# An antibody Fv against thioredoxin

A tryptophan sits just ahead of the active-site cysteine pair in this thioredoxin from the PVC group of bacteria. Its large aromatic side chain lies within the site the antibody covers.

Target: MPGRIQEAGANEFDSIVASGVVLVDFWAQWCGPCLMQIPILEKVAQKWGDRVKFVKVNVDQNTSIAARHGIRSIPILLLYKDGRVVRQLVGVQSETALDSVLEAVTAAGS

Starting design: VH: EVKLEESGGGLVQPGGSMKLSCVASGFTSSDYHMNWVRQSPEKGLEWVAEIKLLTNGEVTYYAESVKGRFTISSDKSKRSVYLQMNNLRAEDTGIYFCSLRLKLSFYWGQGTLVTVSS VL: QAVVTQESALTTSPGETVTLTCRSSTGADGNEGFDNWVQEKPDHLFTGLIGGTSYRIPGVPARFSGSLIGDKAALTITGAQTDDEAIYFCALKTITSTVFGGGTKLTVL

Backbone model:
């Protein structure tokens, strides 16, 4: 659904990130800044949802995904393009910062 | 109102075993974390173990000082969490607290004393 | 393993603002981990105050607040009261662990 952040687990993660532009938010319920990041991403997803998939991965429920990516810091956002990580954003990101990164990545692939 | 009650502490000899229990009530969430934390004069507060009770499973973590000797477990039907302590050492002596985390909030019990002495 | 450092003792007066700090040896505060603040009163009565570095747990008086100041977590008591005299522990929670500081004894004179 455009404008929505979908929750992904180990079974579907690889297929979700395999194609297109995908922004992945790694989070946990005990992480205050992670919870602040979510409404920002929802706002960005309404703007970009027809061009970018927005996904969140709970690191407590998906320890294999977190370990594979060496996740030690949350929130962390990984930006995939066609199955490859093209950006890593550590910490809470503003709407303006996200707009800039998404414009750069989508423009480069047009 | 969240309530936590620890039990099972007492006197035990070095090398012995003991099982602590914690009963939690006053919450309805299906996803929550439980922790054991101990307090001693020599080390202050020391985290011991965590069990994350999640929608589709559970995950456990241990402090290095207890790994291989202690096991955290749960019984969801009784809203209980346990700490099985084996091969106890003098340095395991302390007051053991159960702590519940609901997202950003957390709550502590009143503790149960464990004394490891010959 | 990270070491979490707090002031050993602070003294304040009723009505004053006091700030307690918490810093990990790895610099993980607010990045790889988040600081929880807990109050200990006699006899071993522990009350959670702040979770996730800045979230005031429901029921905690509004004079308590949590924040990040540079590379340190901070607990600020705005308008300290005599019954705020206690030991305050900071705990750095990461994905896999929790590490407690040594605690700060706050005296309110």
């Amino acid at each position: 659904m455009p404008g929505r952040i979908q929750e992904a687990g180990a079974n579907e993660f690889d297929s979700i990130v395999a194609s297109g532009v995908v922004l992945v938010d790694f989070w946990a319920q005990w992480c205050g800044p992670c919870l602040m990041q979510i409404p920002i991403l929802e706002k960005v997803a309404q703007k970009w949802g027809d061009r970018v998939k927005f996904v969140k991965v709970n690191v407590d429920q998906n320890t294999s995904i977190a370990a594979r990516h060496g996740i030690r810091s949350i929130p962390i956002l990984l930006l995939y393009k066609d199955g490859r990580v093209v950006r890593q954003l550590v910490g809470v990101q503003s709407e303006t910062a996200l707009d800039s990164v998404l414009e750069a990545v989508t423009a480069a692939g047009s | 109102e969240v309530k936590l009650e620890e039990s099972g502490g007492g006197l035990v000899q070095p090398g012995g075993s003991m099982k602590l229990s914690c009963v939690a009530s006053g919450f309805t969430s299906s996803d929550y974390h439980m922790n054991w934390v101990r307090q001693s004069p020599e080390k202050g507060l020391e985290w011991v173990a965590e069990i994350k009770l999640l929608t589709n499973g559970e995950v456990t973590y241990y402090a290095e000082s207890v790994k291989g000797r202690f096991t955290i477990s749960s019984d969801k039907s009784k809203r209980s969490v346990y700490l099985q302590m084996n091969n106890l050492r003098a340095e395991d002596t302390g007051i053991y607290f159960c702590s519940l985390r609901l997202k950003l909030s957390f709550y502590w019990g009143q503790g149960t004393l464990v004394t490891v002495s010959s | 393993q990270a070491v979490v450092t707090q002031e050993s003792a602070l003294t304040t007066s009723p009505g004053e603002t006091v700030t307690l700090t918490c810093r990990s040896s790895t610099g993980a505060d607010g990045n790889e981990g988040f600081d929880n603040w807990v109050q200990e009163k006699p006899d071993h009565l522990f009350t959670g105050l702040i979770g996730g570095t800045s979230y005031r747990i429901p029921g905690v008086p509004a004079r308590f607040s949590g924040s990040l100041i540079g590379d340190k977590a901070a607990l600020t008591i705005t308008g300290a009261q005599t019954d705020d005299e206690a030991i305050y522990f900071c705990a750095l929670k990461t994905i896999t662990s929790t590490v407690f500081g040594g605690g700060t004894k706050l005296t309110v004179l």

All structures are predicted, and every effect comes from comparing modelled interfaces rather than from measurement. H: and L: mark the antibody's heavy and light chains, each numbered sequentially, and unprefixed residues belong to the target. Each variant is made from and compared with the template, the best design so far.

At the start, CDR-H3, CDR-L1 and CDR-L3 surround W30, while CDR-H2 meets D60, Q61 and T63.

## H:T55→V

What does replacing a hydroxyl with a methyl do in CDR-H2? The modelled interaction is essentially unchanged, and the template stays. Neither side chain touches the target steadily, which probably explains the indifference.

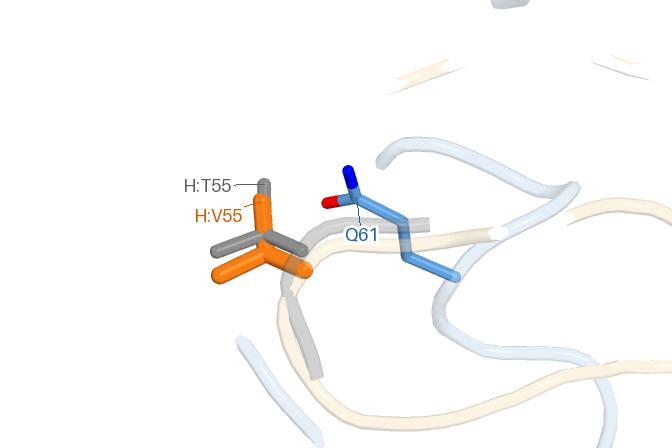
H:T55→V near Q61, with the old side chain gray, the new one orange and target residues blue. Throughout, dashed lines are the polar contacts of just the one model drawn; the description keeps to bonds found in a majority of the models.

## L:E32→V

How does valine compare with glutamate in CDR-L1? It outperforms in silico and becomes part of the template. Glutamate lay against R72 and S73, forming a salt bridge with R72, whereas valine rests on V90.

Elsewhere, L:I95 gains a backbone hydrogen bond with R72 and H:N56 bonds to Q61, though H:L54 leaves Q61. The nonpolar contact and adjusted pose seem to outweigh the lost charge pair.

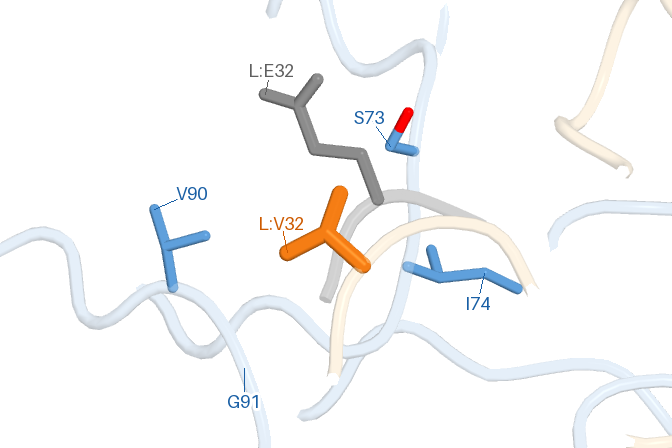
L:E32→V with S73, I74, V90 and G91, the old binder overlaid on the new pose.

## H:R101→M

Can methionine stand in for arginine in CDR-H3? The modelled interaction gets much weaker, so the edit is dropped. Both residues lie against W30, but the two newly gained hydrogen bonds disappear, while H:H33 meets W30 and L:I95 meets S73. The cost may come from that wider rearrangement.

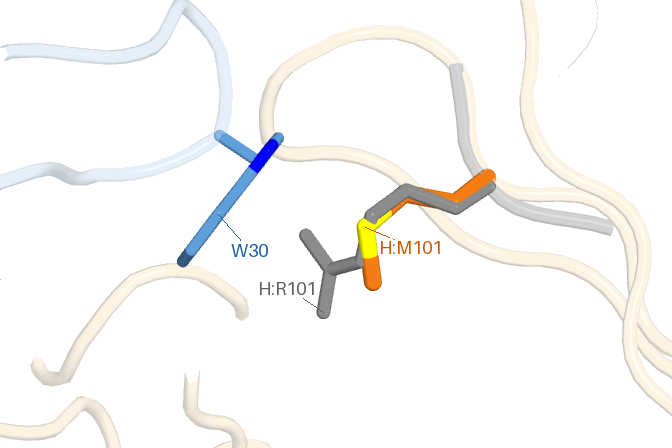
H:R101→M beside W30.

## H:E58→G, L:F34→V and L:I95→V

What happens when three side chains shrink? This variant outperforms by a wide margin in silico and becomes the template. In CDR-L1, L:V34 keeps W30 and C31 but gives up P33, I74 and P75. In CDR-L3, L:V95 leaves W30 but keeps V59, I71 and R72, including the backbone bond. H:58, in CDR-H2, has no steady contact either way, and H:D31 loses its bond to Q61.

Lost contacts do not explain a gain. Relieved crowding is possible, but no single edit can be credited.

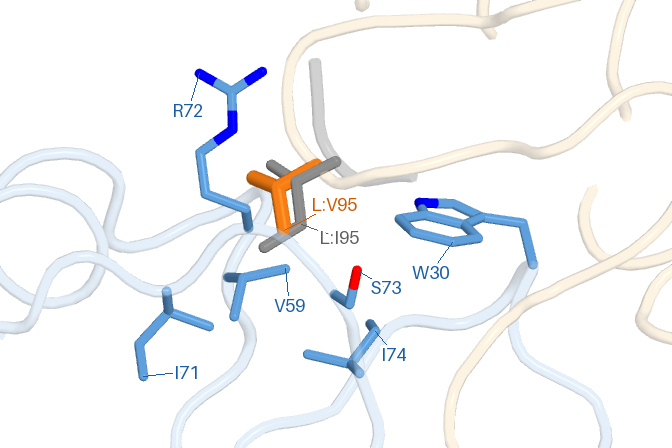
L:I95→V with W30, V59, I71, R72, S73 and I74.

## H:R101→L

How does leucine fare at H:101? It performs about the same in silico, leaving the template as it is. Leucine covers W30 as arginine did, so positive charge appears unnecessary here. Contacts alone do not say why methionine, on an earlier template, fared so differently.

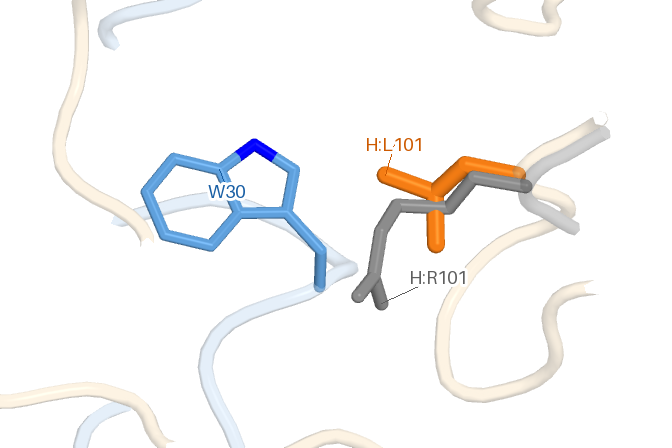
H:R101→L beside W30.

## H:L104→K, L:G52→K and L:T94→A

What follows from two new lysines and an alanine? The variant underperforms badly in silico and is discarded. No reliable pose emerges, so its contacts cannot be read.

Previously, H:L104 in CDR-H3 lay against W30 and L35, L:G52 in CDR-L2 grazed W30, G32 and P33, and L:T94 in CDR-L3 grazed W30, R72 and S73. Long, charged side chains plausibly suit the largely nonpolar surface around W30 poorly.

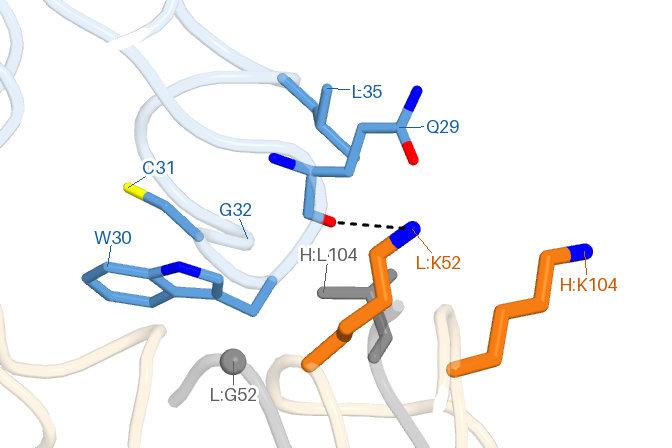
L:G52→K and H:L104→K with Q29, W30, C31, G32 and L35.

## H:L104→Y, L:G52→I and L:V95→I

What about larger, uncharged residues? The modelled interaction becomes far weaker, and the template stands. H:Y104 keeps L35 but loses W30, which L:I52 now touches, and L:I95 adds I74. Meanwhile L:V34 loses W30 and C31, and L:T53 loses P33. The added bulk may push neighbouring residues off the target.

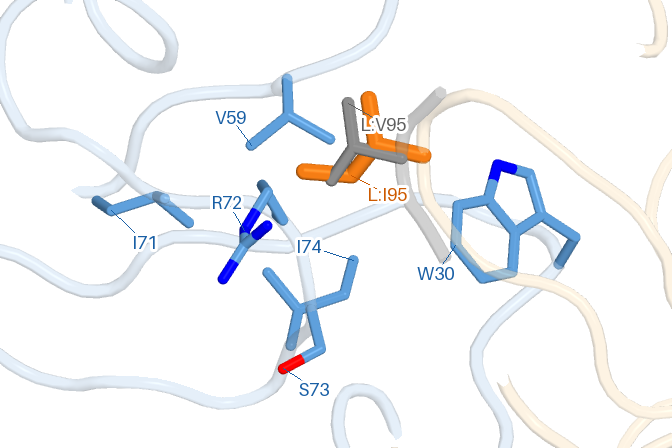
L:V95→I with W30, V59, I71, R72, S73 and I74.

## H:L54→I, H:L104→Q and L:T96→K

How do these edits across three loops fare? They underperform in silico and are not kept. H:54 in CDR-H2 shifts from D60 to Q61, and L:96 in CDR-L3 loses its faint contact with R72. H:Q104 holds W30 but not L35, perhaps because an amide makes a poor partner for leucine, though its share of the loss is unknown.

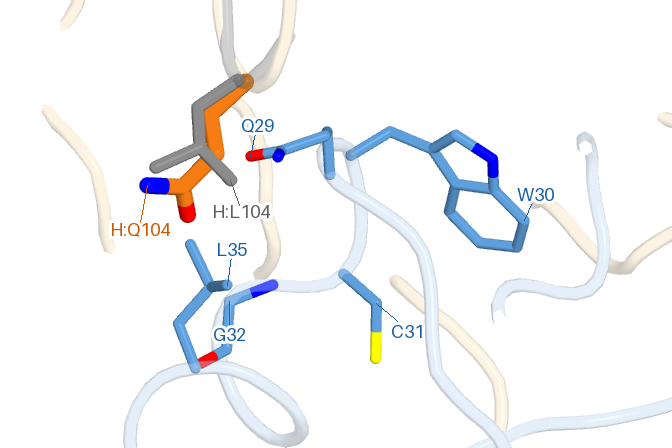
H:L104→Q with Q29, W30, C31, G32 and L35.

## H:R101→Y, L:V34→G and L:T94→V

What does reshaping the surroundings of W30 do? The modelled interaction gets weaker, so the template is retained. H:Y101 makes no steady contact, L:G34 only brushes W30, and L:V94 stays as peripheral as threonine. L:T53 also leaves P33.

New hydrogen bonds, from H:H33 to D60 and between the L:G33 and I74 backbones, apparently cannot make up for the thinner packing.

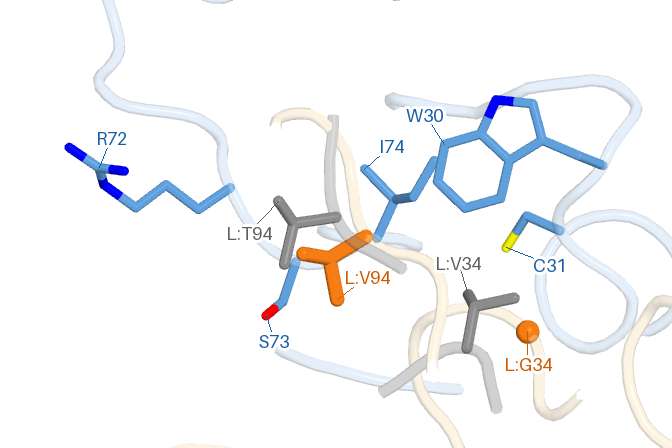
L:V34→G and L:T94→V with W30, C31, R72, S73 and I74.

## H:G57→K

Does a long side chain at this CDR-H2 position matter? The modelled interaction holds level, and the template is unchanged. Glycine had no steady contact, whereas lysine hydrogen-bonds to the Q61 backbone, and H:L54 regains Q61. Such a bond may gain little because it competes with water.

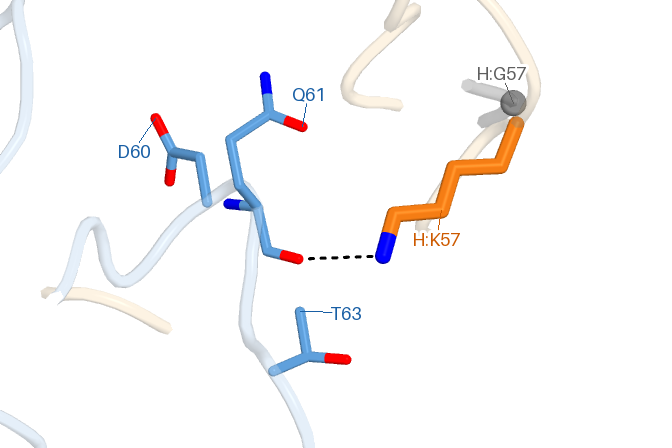
H:G57→K with D60, Q61 and T63.

## H:G57→K, H:R101→L and L:D35→A

What if two earlier edits join an alanine in CDR-L1? The modelled interaction gets stronger, making this the new template. H:K57 both bonds to and lies against Q61, H:L54 also reaches Q61, and H:L101 covers W30. L:35 has no steady contact before or after.

Both heavy-chain edits were neutral alone, so the gain could reflect their combination, an indirect effect of removing aspartate, or both.

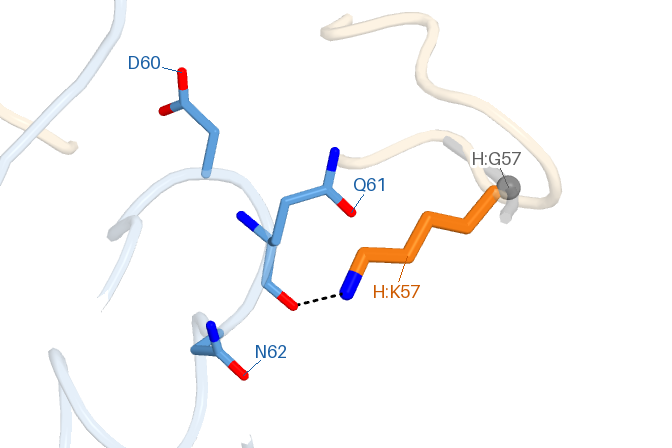
H:G57→K with D60, Q61 and N62.

## H:K52→R, H:V59→E and L:K93→A

How does rearranging charges in CDR-H2 and CDR-L3 turn out? The variant falls far short in silico and is set aside. H:R52 keeps the salt bridge to D60 but loses lysine's snug fit against it. H:E59 still touches T63, and L:A93 still touches W30. H:H33 gains a bond to D60, while H:K57 loses its bond to Q61.

Glutamate near acidic D60 may be unfavourable, and alanine offers W30 less surface, but these effects are not separated.

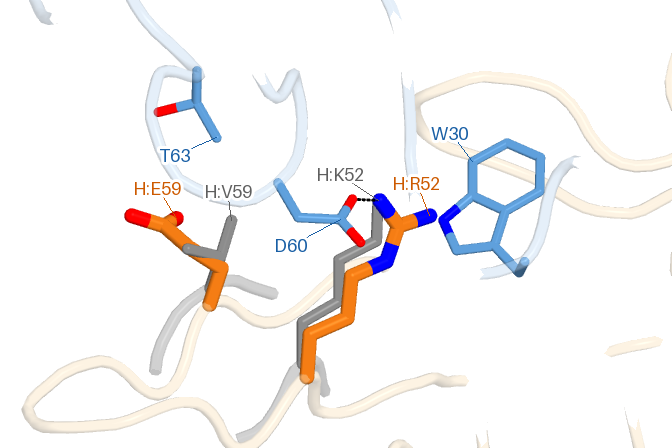
H:K52→R and H:V59→E with W30, D60 and T63.

## H:L101→Y, H:L104→I and L:G52→R

What comes of altering both CDR-H3 leucines along with the CDR-L2 glycine? The modelled interaction weakens sharply, and none of the edits is kept. H:Y101 again misses W30, and H:I104 only skims Q29 and W30.

L:R52 reaches W30, G32 and L35 and bonds to the Q29 backbone, but glycine's backbone bond to G32 is gone. Contacts with Q29, Q61 and V90 also vanish elsewhere. Arginine may be intruding where leucine fitted better.

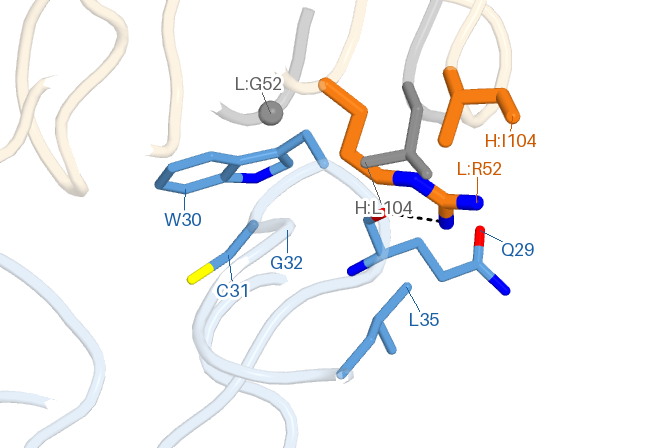
L:G52→R and H:L104→I with Q29, W30, C31, G32 and L35.

## L:G52→T, L:K93→F and L:S97→Y

How do a threonine in CDR-L2 and two aromatics in CDR-L3 compare? They underperform heavily in silico, so the template remains. L:T52 still bonds to the G32 backbone, but no longer backbone to backbone, and L:T53 loses P33. L:F93 keeps W30, while L:Y97 loses serine's light touch on R72.

Even a modest side chain at L:52 may hinder close approach, although glycine is never replaced alone.

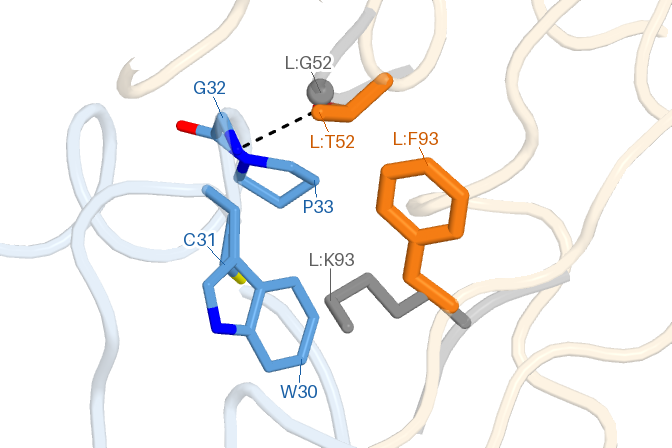
L:G52→T and L:K93→F with W30, C31, G32 and P33.

## H:L54→W

What does tryptophan do in CDR-H2? It matches the template in silico and is not adopted. Like leucine, it lies against D60 and Q61, but H:K57 loses its hold on Q61. Any benefit from the larger ring may be offset by that loss.

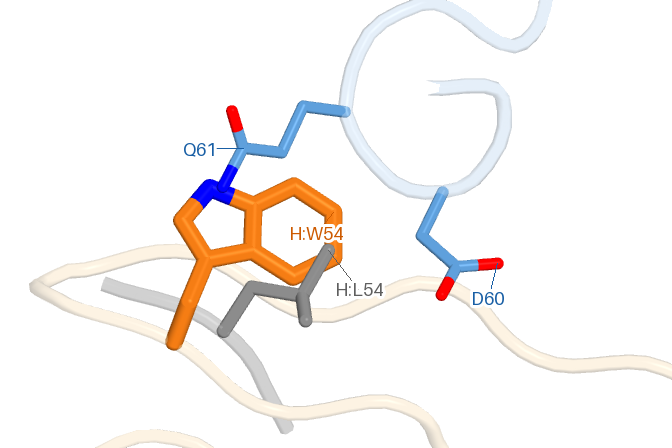
H:L54→W with D60 and Q61.

## The resulting design and what the site favours

The best design carries H:G57→K, H:E58→G, H:R101→L, L:E32→V, L:F34→V, L:D35→A and L:I95→V. It far outperforms the start in silico, with a confidently predicted interface.

Final design: VH: EVKLEESGGGLVQPGGSMKLSCVASGFTSSDYHMNWVRQSPEKGLEWVAEIKLLTNKGVTYYAESVKGRFTISSDKSKRSVYLQMNNLRAEDTGIYFCSLLLKLSFYWGQGTLVTVSS VL: QAVVTQESALTTSPGETVTLTCRSSTGADGNVGVANWVQEKPDHLFTGLIGGTSYRIPGVPARFSGSLIGDKAALTITGAQTDDEAIYFCALKTVTSTVFGGGTKLTVL

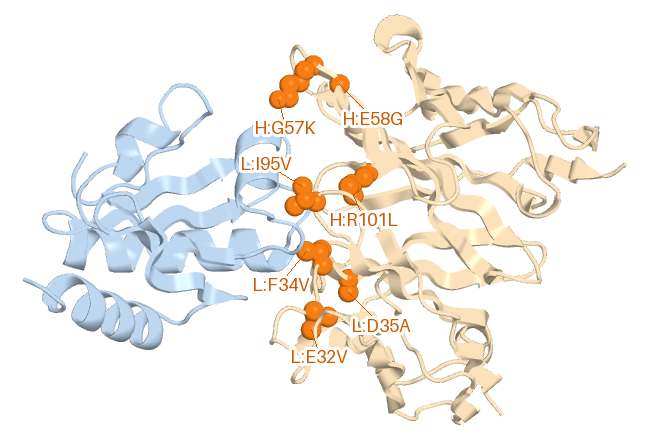
The whole final complex, with the target pale blue, the binder pale orange and side chains that differ from the start as orange spheres.

The predictions favour mostly aliphatic packing around W30: leucine at H:104, also reaching L35, leucine or arginine at H:101, valine at L:34 and lysine at L:93. Glycine at L:52 allows a backbone bond to G32, while valine at L:95 covers V59 and I71 and bonds to the R72 backbone. Valine is preferred to glutamate at L:32, although L:N31 is what finally touches V90.

On the polar side, they favour lysine at H:52 against D60, leucine or tryptophan at H:54, and valine at H:59 against T63. Lysine at H:57 suits Q61 but brings no predicted gain alone.

They argue against methionine at H:101. With less certainty, since these edits came in groups, they also disfavour tyrosine there, stripping L:34 to glycine, replacing H:L104, and adding any of the tested side chains at L:52.